Q: The target is a MarR family transcriptional regulator from Pedobacter: MKIAIQDISKLRAYIFKITRLIKKQDQGLLFSATEMNIIGHLDRNPQSLPSDLAALEQVSAQAISQCLNNLEQQEFILRTTDSKDKRKSLISLSKNGQLKLSQLKHTRDMWLQKIIDERLDEKEIELLNKIIPVFEKLTNL

The starting binder is a nanobody: QVQLVESGGGLVQPGRSLRLSCAASGYTISRIWLAWYRQAPGKQRELVASISVEGVTVYADSVKGRFTISRDNGKNTVYLQMNSLKPEDTAVYYCNVFLTKYWGQGTQVTVSS

Folding the sequences together gives this model.
Amino acid sequence: MKIAIQDISKLRAYIFKITRLIKKQDQGLLFSATEMNIIGHLDRNPQSLPSDLAALEQVSAQAISQCLNNLEQQEFILRTTDSKDKRKSLISLSKNGQLKLSQLKHTRDMWLQKIIDERLDEKEIELLNKIIPVFEKLTNL
Amino acid sequence: QVQLVESGGGLVQPGRSLRLSCAASGYTISRIWLAWYRQAPGKQRELVASISVEGVTVYADSVKGRFTISRDNGKNTVYLQMNSLKPEDTAVYYCNVFLTKYWGQGTQVTVSS
Repeated sequence: MKIAIQDISKLRAYIFKITRLIKKQDQGLLFSATEMNIIGHLDRNPQSLPSDLAALEQVSAQAISQCLNNLEQQEFILRTTDSKDKRKSLISLSKNGQLKLSQLKHTRDMWLQKIIDERLDEKEIELLNKIIPVFEKLTNL
Repeated sequence: QVQLVESGGGLVQPGRSLRLSCAASGYTISRIWLAWYRQAPGKQRELVASISVEGVTVYADSVKGRFTISRDNGKNTVYLQMNSLKPEDTAVYYCNVFLTKYWGQGTQVTVSS
């Protein structure tokens, strides 16, 4: 059994739209999209080089340096010296940054819970619960 | 520059209520996230409540059901309604632009017999 190409196109479009709606919940935060992406990356990768972050965001070293300076000024990140190479600066979330990020994630989850409860019936919620492991398979590459 | 000024603290008996206010200038509060934090003597600041631009509220477990965060965009002011106050709620309460270093000066709340 195969999904028709028209339904594949709809699936792609709705995934992008849902992603955009979730990201819209960051509206009113005083950080750029690049800064928010850096924070998310550091959550998954506890210690990162500035050069790796610049490559990931496809921006110059100067642009990443400006983002990191702002995040450090806002007490979101720490810079530490790599014990094996004193010329390398490692970037991580501070304890305060970890707490702030968990508060943000909780707020996003509460918004998503609200939309699900407002728009979906019980059968649709059951389908949504069943799709979670499907998305795990799709994203585990 | 953002300025946040808290008011409404005081000394109250357990079980009573207080309403804290945080007046903001330099930003329009309808377009930013705001939070209340508190700090008891010798302890770290902890999140009490936050409110997003879209009105999503988050509460610490210790205050859930007793405290309510709200805002009045016309007065550019955020509130914390604190009901059923306990001695454990004794702290300096701070208003904060969520996730930033922009803090108010704080207002003392003391709950004691």

Where do they meet?

A: The site spans target residues K24 to F31, Q73 to F76, and a helix face from K100 to W111. With each chain numbered sequentially, binder W33 in CDR1 lies between the first stretch and that helix, CDR2 and the framework meet the helix, and CDR3 reaches all three. The structures are modeled, so every binding effect is a prediction.

Q: What does T100D do in the binder's CDR3?

A: Predicted affinity falls. Threonine rests against target L30, and the variant has no reliable placement. A carboxylate may be unwelcome beside that hydrophobic side chain.

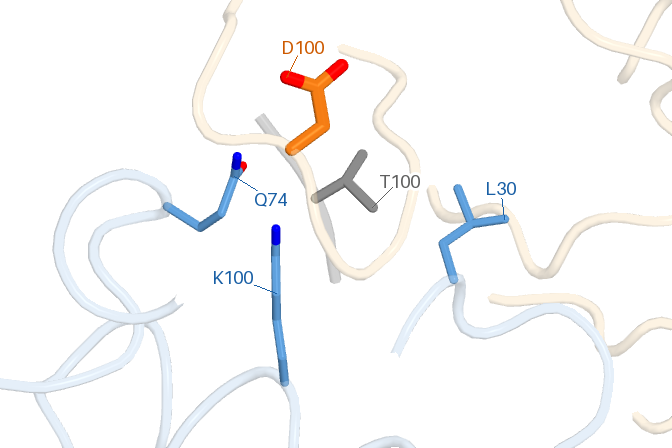
T100D near target L30, Q74 and K100, with the old side chain gray, the new one orange and target residues blue. Dashes in these pictures mark polar contacts in a single prediction; the description keeps to bonds found in a majority of the models.

Q: And L99Y, next door?

A: It is predicted to be damaging. Leucine nestles among target L29, F76, K100 and L104, with a backbone hydrogen bond to K100. Tyrosine's contacts are uncertain, but its ring may be too large for this mostly nonpolar pocket.

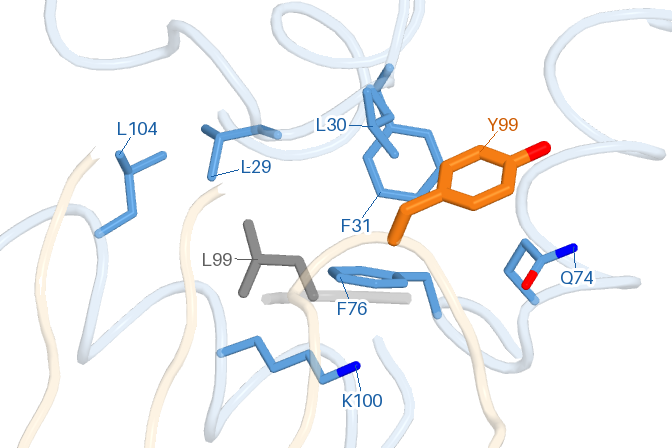
L99Y among target L29, F76, K100 and L104.

Q: What about I32V in CDR1?

A: Predicted affinity falls, and no clear binding mode emerges. Isoleucine only grazes target G28 and L30, so the contacts hardly explain why losing a methyl group matters.

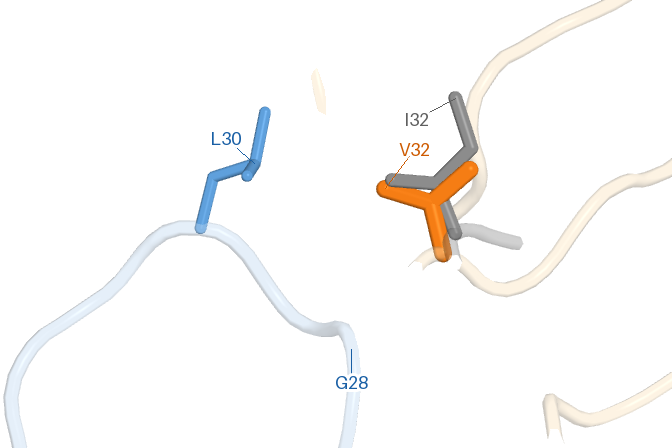
I32V beside target G28 and L30.

Q: How does L99F fare?

A: The substitution is predicted to be damaging. Leucine's fit against target L29 and F76 gives way to an uncertain arrangement. Phenylalanine lacks tyrosine's hydroxyl, which suggests that aromatic bulk or shape is their shared problem.

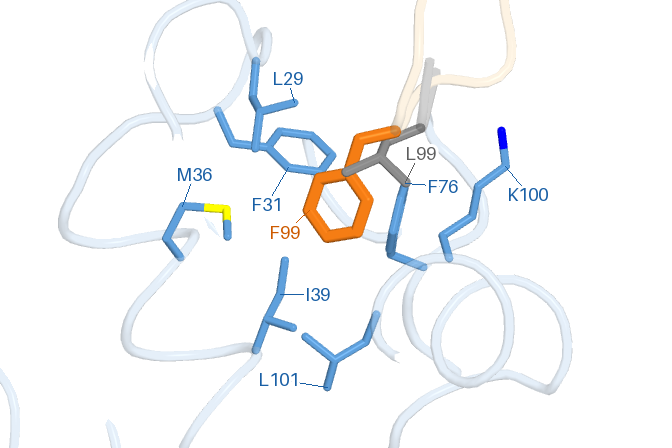
L99F with target L29, F31, F76 and K100.

Q: Suppose W33Y, V58G and K101R come together?

A: Predicted affinity falls. In the parent, W33 hydrogen-bonds to the backbone of target Q27 and touches G28, L29, L104 and T107. Binder V58 meets target H106 and T107, while binder K101 lies against Q73 and bonds through its backbone to Q74. The variant cannot be placed reliably. Smaller side chains at 33 and 58 may sacrifice packing, but no substitution is isolated.

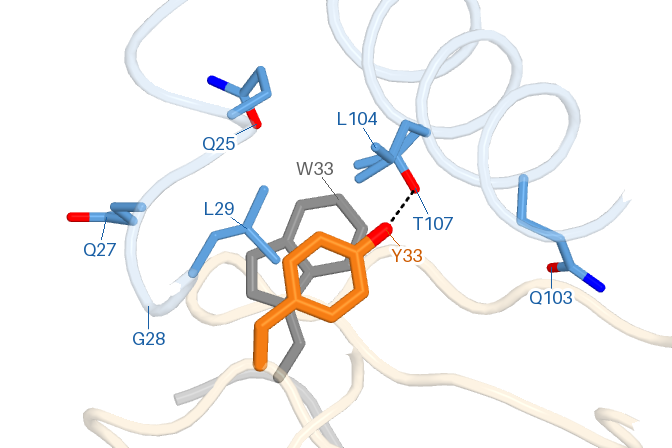
W33Y with target Q27, G28, L29, L104 and T107.

Q: And W33Y and K101R with T100P?

A: This combination is also predicted to be damaging, with no dependable geometry. Proline replaces the threonine touching target L30 and could distort CDR3, though either shared substitution might be responsible.

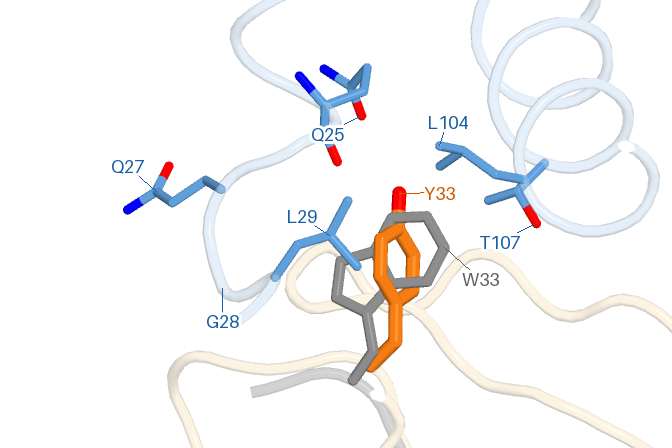
W33Y, with the variant laid onto the parent's pose, near target Q27, L29 and T107.

Q: What happens with V56I, V58P and L99Y?

A: Predicted affinity falls, and the new contacts are unresolved. The parent's two valines cover target H106, T107 and W111. L99Y is unfavorable alone and may suffice to explain this, so the CDR2 substitutions cannot be judged separately.

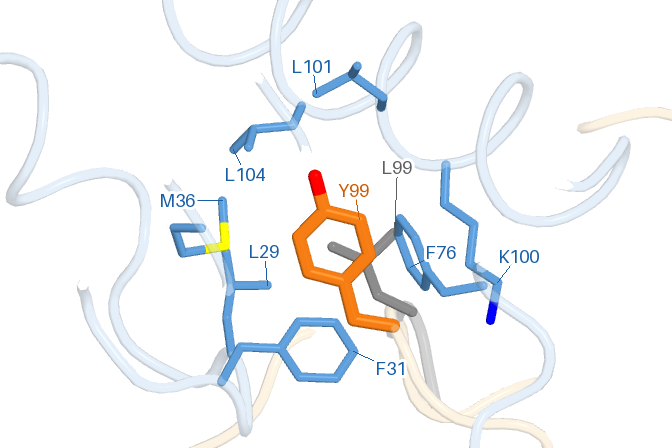
L99Y surrounded by target L29, F31, F76 and L104.

Q: What does T100R do?

A: On this parent, it is predicted to be damaging. Threonine's contact with target L30 has no trustworthy counterpart in the variant. With both charges unfavorable here, a compact, uncharged residue may suit the present surroundings better.

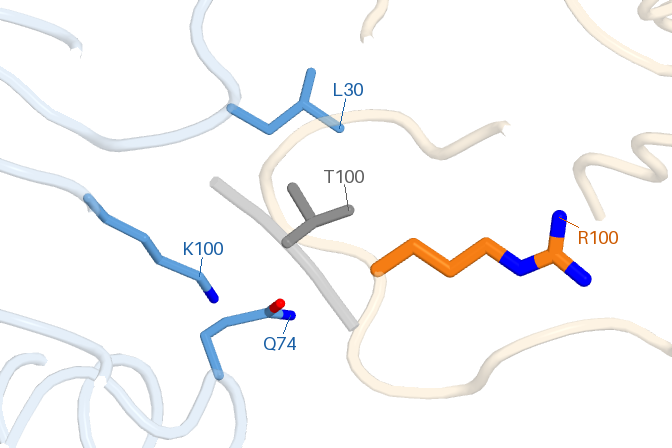
T100R, with the variant laid onto the parent's pose, near target L30, Q74 and K100.

Q: And I32S?

A: Predicted affinity falls, leaving the binder's position in doubt. Serine, like valine, is smaller than isoleucine, so bulk near target G28 and L30 may matter despite the light contact, perhaps by supporting CDR1.

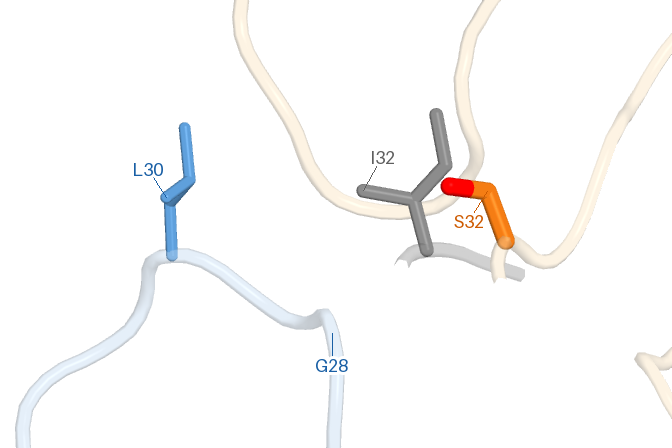
I32S next to target G28 and L30.

Q: How about V58I in CDR2?

A: It is predicted to be tolerated, with essentially no change. Valine touches target H106 and T107, whereas isoleucine keeps only T107. The extra carbon brings no evident benefit, and the parent retains valine.

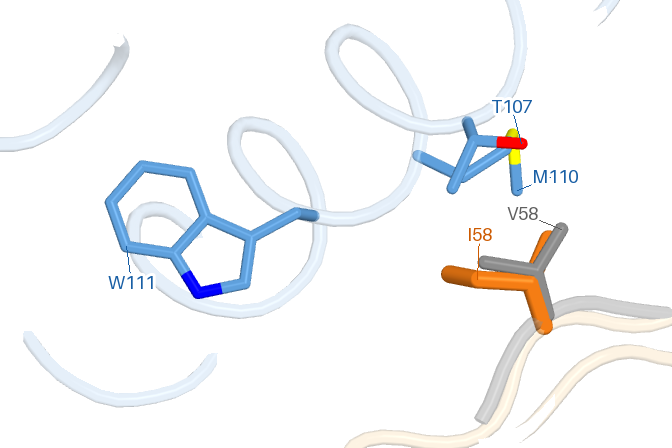
V58I, with the parent laid onto the new pose, near target T107, M110 and W111.

Q: What follows from F98L in CDR3?

A: Predicted affinity falls. Phenylalanine leans on target Q103, and the leucine variant finds no convincing placement. The flat ring may offer a packing surface that leucine cannot match.

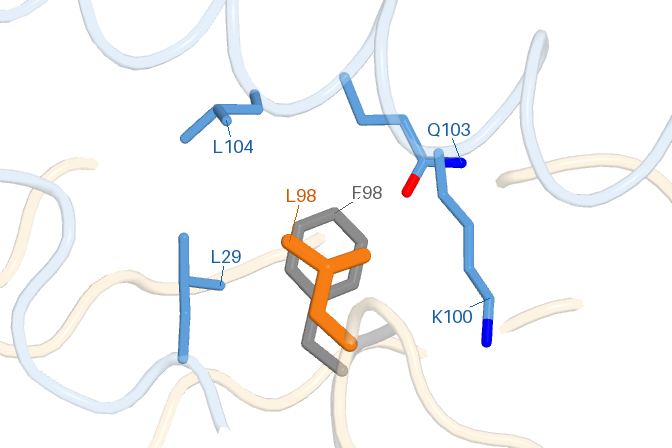
F98L with target L29, K100, Q103 and L104.

Q: And V97I beside it?

A: Predicted affinity rises, and this variant becomes the parent. Both residues contact target L30. No new partner appears, but the longer side chain plausibly fills the space against that leucine more fully.

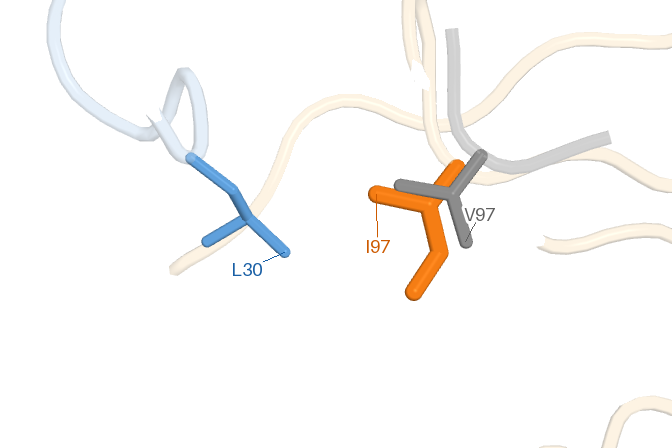
V97I beside target L30.

Q: What does Y102F do on that parent?

A: It is predicted to be damaging, so tyrosine stays. Either ring only brushes target Q74. Elsewhere, binder W33 loses a hydrogen bond that it makes to the backbone of target Q25 in this parent, so removing the hydroxyl may act indirectly.

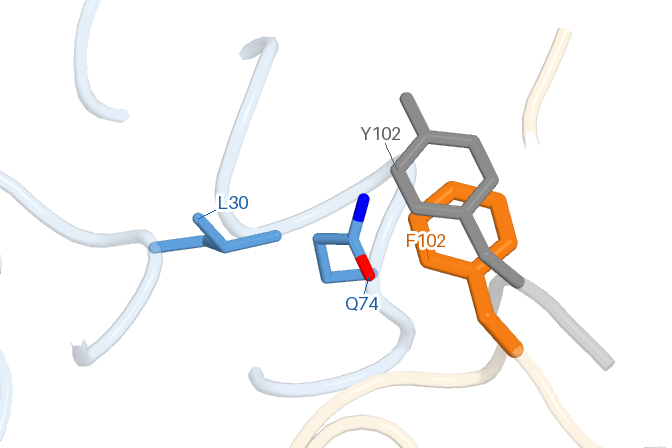
Y102F near target L30 and Q74.

Q: How does K101N compare?

A: It is predicted to be advantageous and is carried forward. Where lysine rests against target Q73, asparagine hydrogen-bonds to that residue's backbone. It also keeps the backbone bond to target Q74 and packs against Q74 and E75, while binder L99 gains contact with target F31. A short amide seems to match this polar edge better.

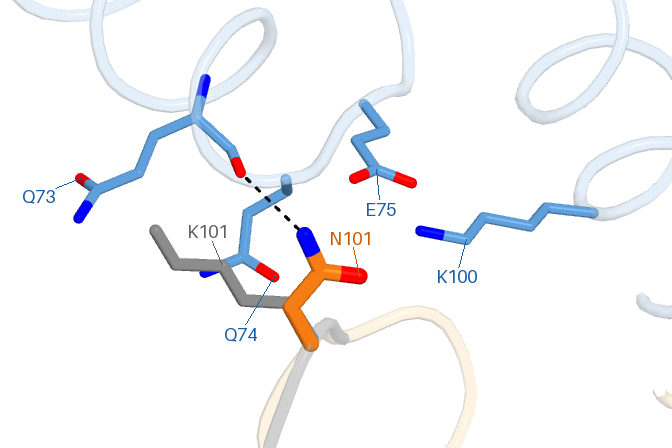
K101N with target Q73, Q74, E75 and K100.

Q: What about I32L, S52T and T100R together?

A: Predicted affinity rises, and all three are kept. Binder L32 packs against target L30, which isoleucine only grazes. Binder T52 skims target Q25, as serine does, and also T107. Binder R100 gives up threonine's contacts with target L30 and F31 and scarcely reaches Q74.

Elsewhere, binder W33 gains contact with target D26 and trades its bond to Q27 for a backbone-to-backbone bond with G28, while binder E54 forms a salt bridge with target K24. Binder Y27 leaves target L30, and binder Y37 loses its bond to Q103. The interface appears to resettle, perhaps accommodating an arginine that is unfavorable alone in the starting binder. No single substitution can take the credit.

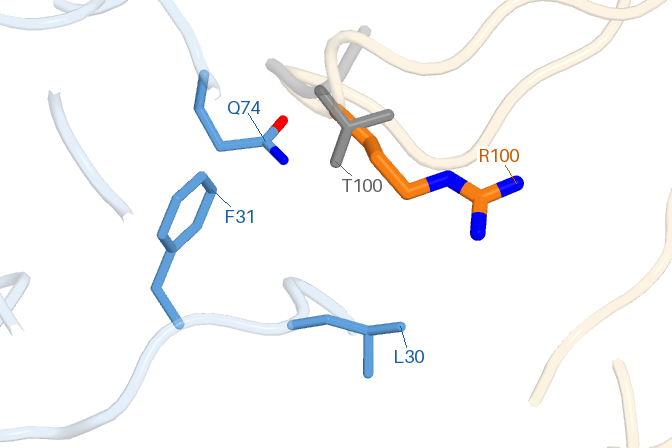
T100R near target L30, F31 and Q74.

Q: Which design comes out best overall?

A: The one carrying I32L, S52T, V97I, T100R and K101N. Its predicted affinity is far above the start's, though the modeled interface is only moderately certain.

Its sequence is: QVQLVESGGGLVQPGRSLRLSCAASGYTISRLWLAWYRQAPGKQRELVASITVEGVTVYADSVKGRFTISRDNGKNTVYLQMNSLKPEDTAVYYCNIFLRNYWGQGTQVTVSS

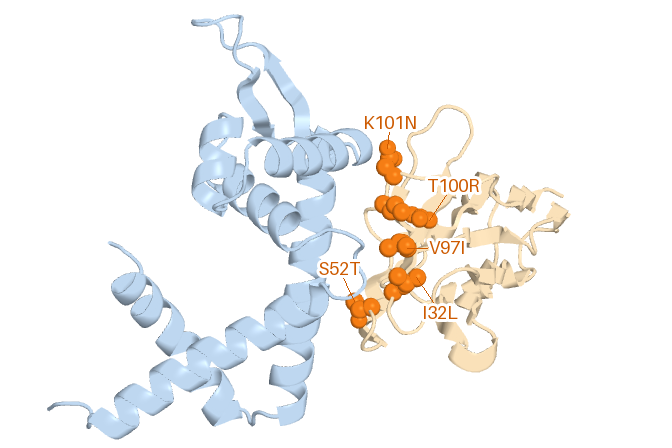
The final complex, with the target pale blue, the binder pale orange and side chains that differ from the start as orange spheres.

Q: What does this target want from a binder?

A: The predictions favor a hydrophobic center with polar edges. Binder W33 bridges the target's G28 and L29 loop and the helix at L104 and T107. Aliphatic binder residues L32 and I97 cover target L30, aromatic F98 meets L29 and Q103, and L99 fits beside F76. Binder valines 56 and 58 suffice along the helix. At the edges, the models favor a short amide at binder 101 for target Q73 to E75, an acid at 54 for K24, and tyrosine at 102, which hydrogen-bonds to Q73 in the final design.

They argue against aromatic rings at binder 99, smaller residues at 32, leucine at 98 and phenylalanine at 102. A charge introduced alone at 100 is also disfavored, although arginine there is compatible with the final combination.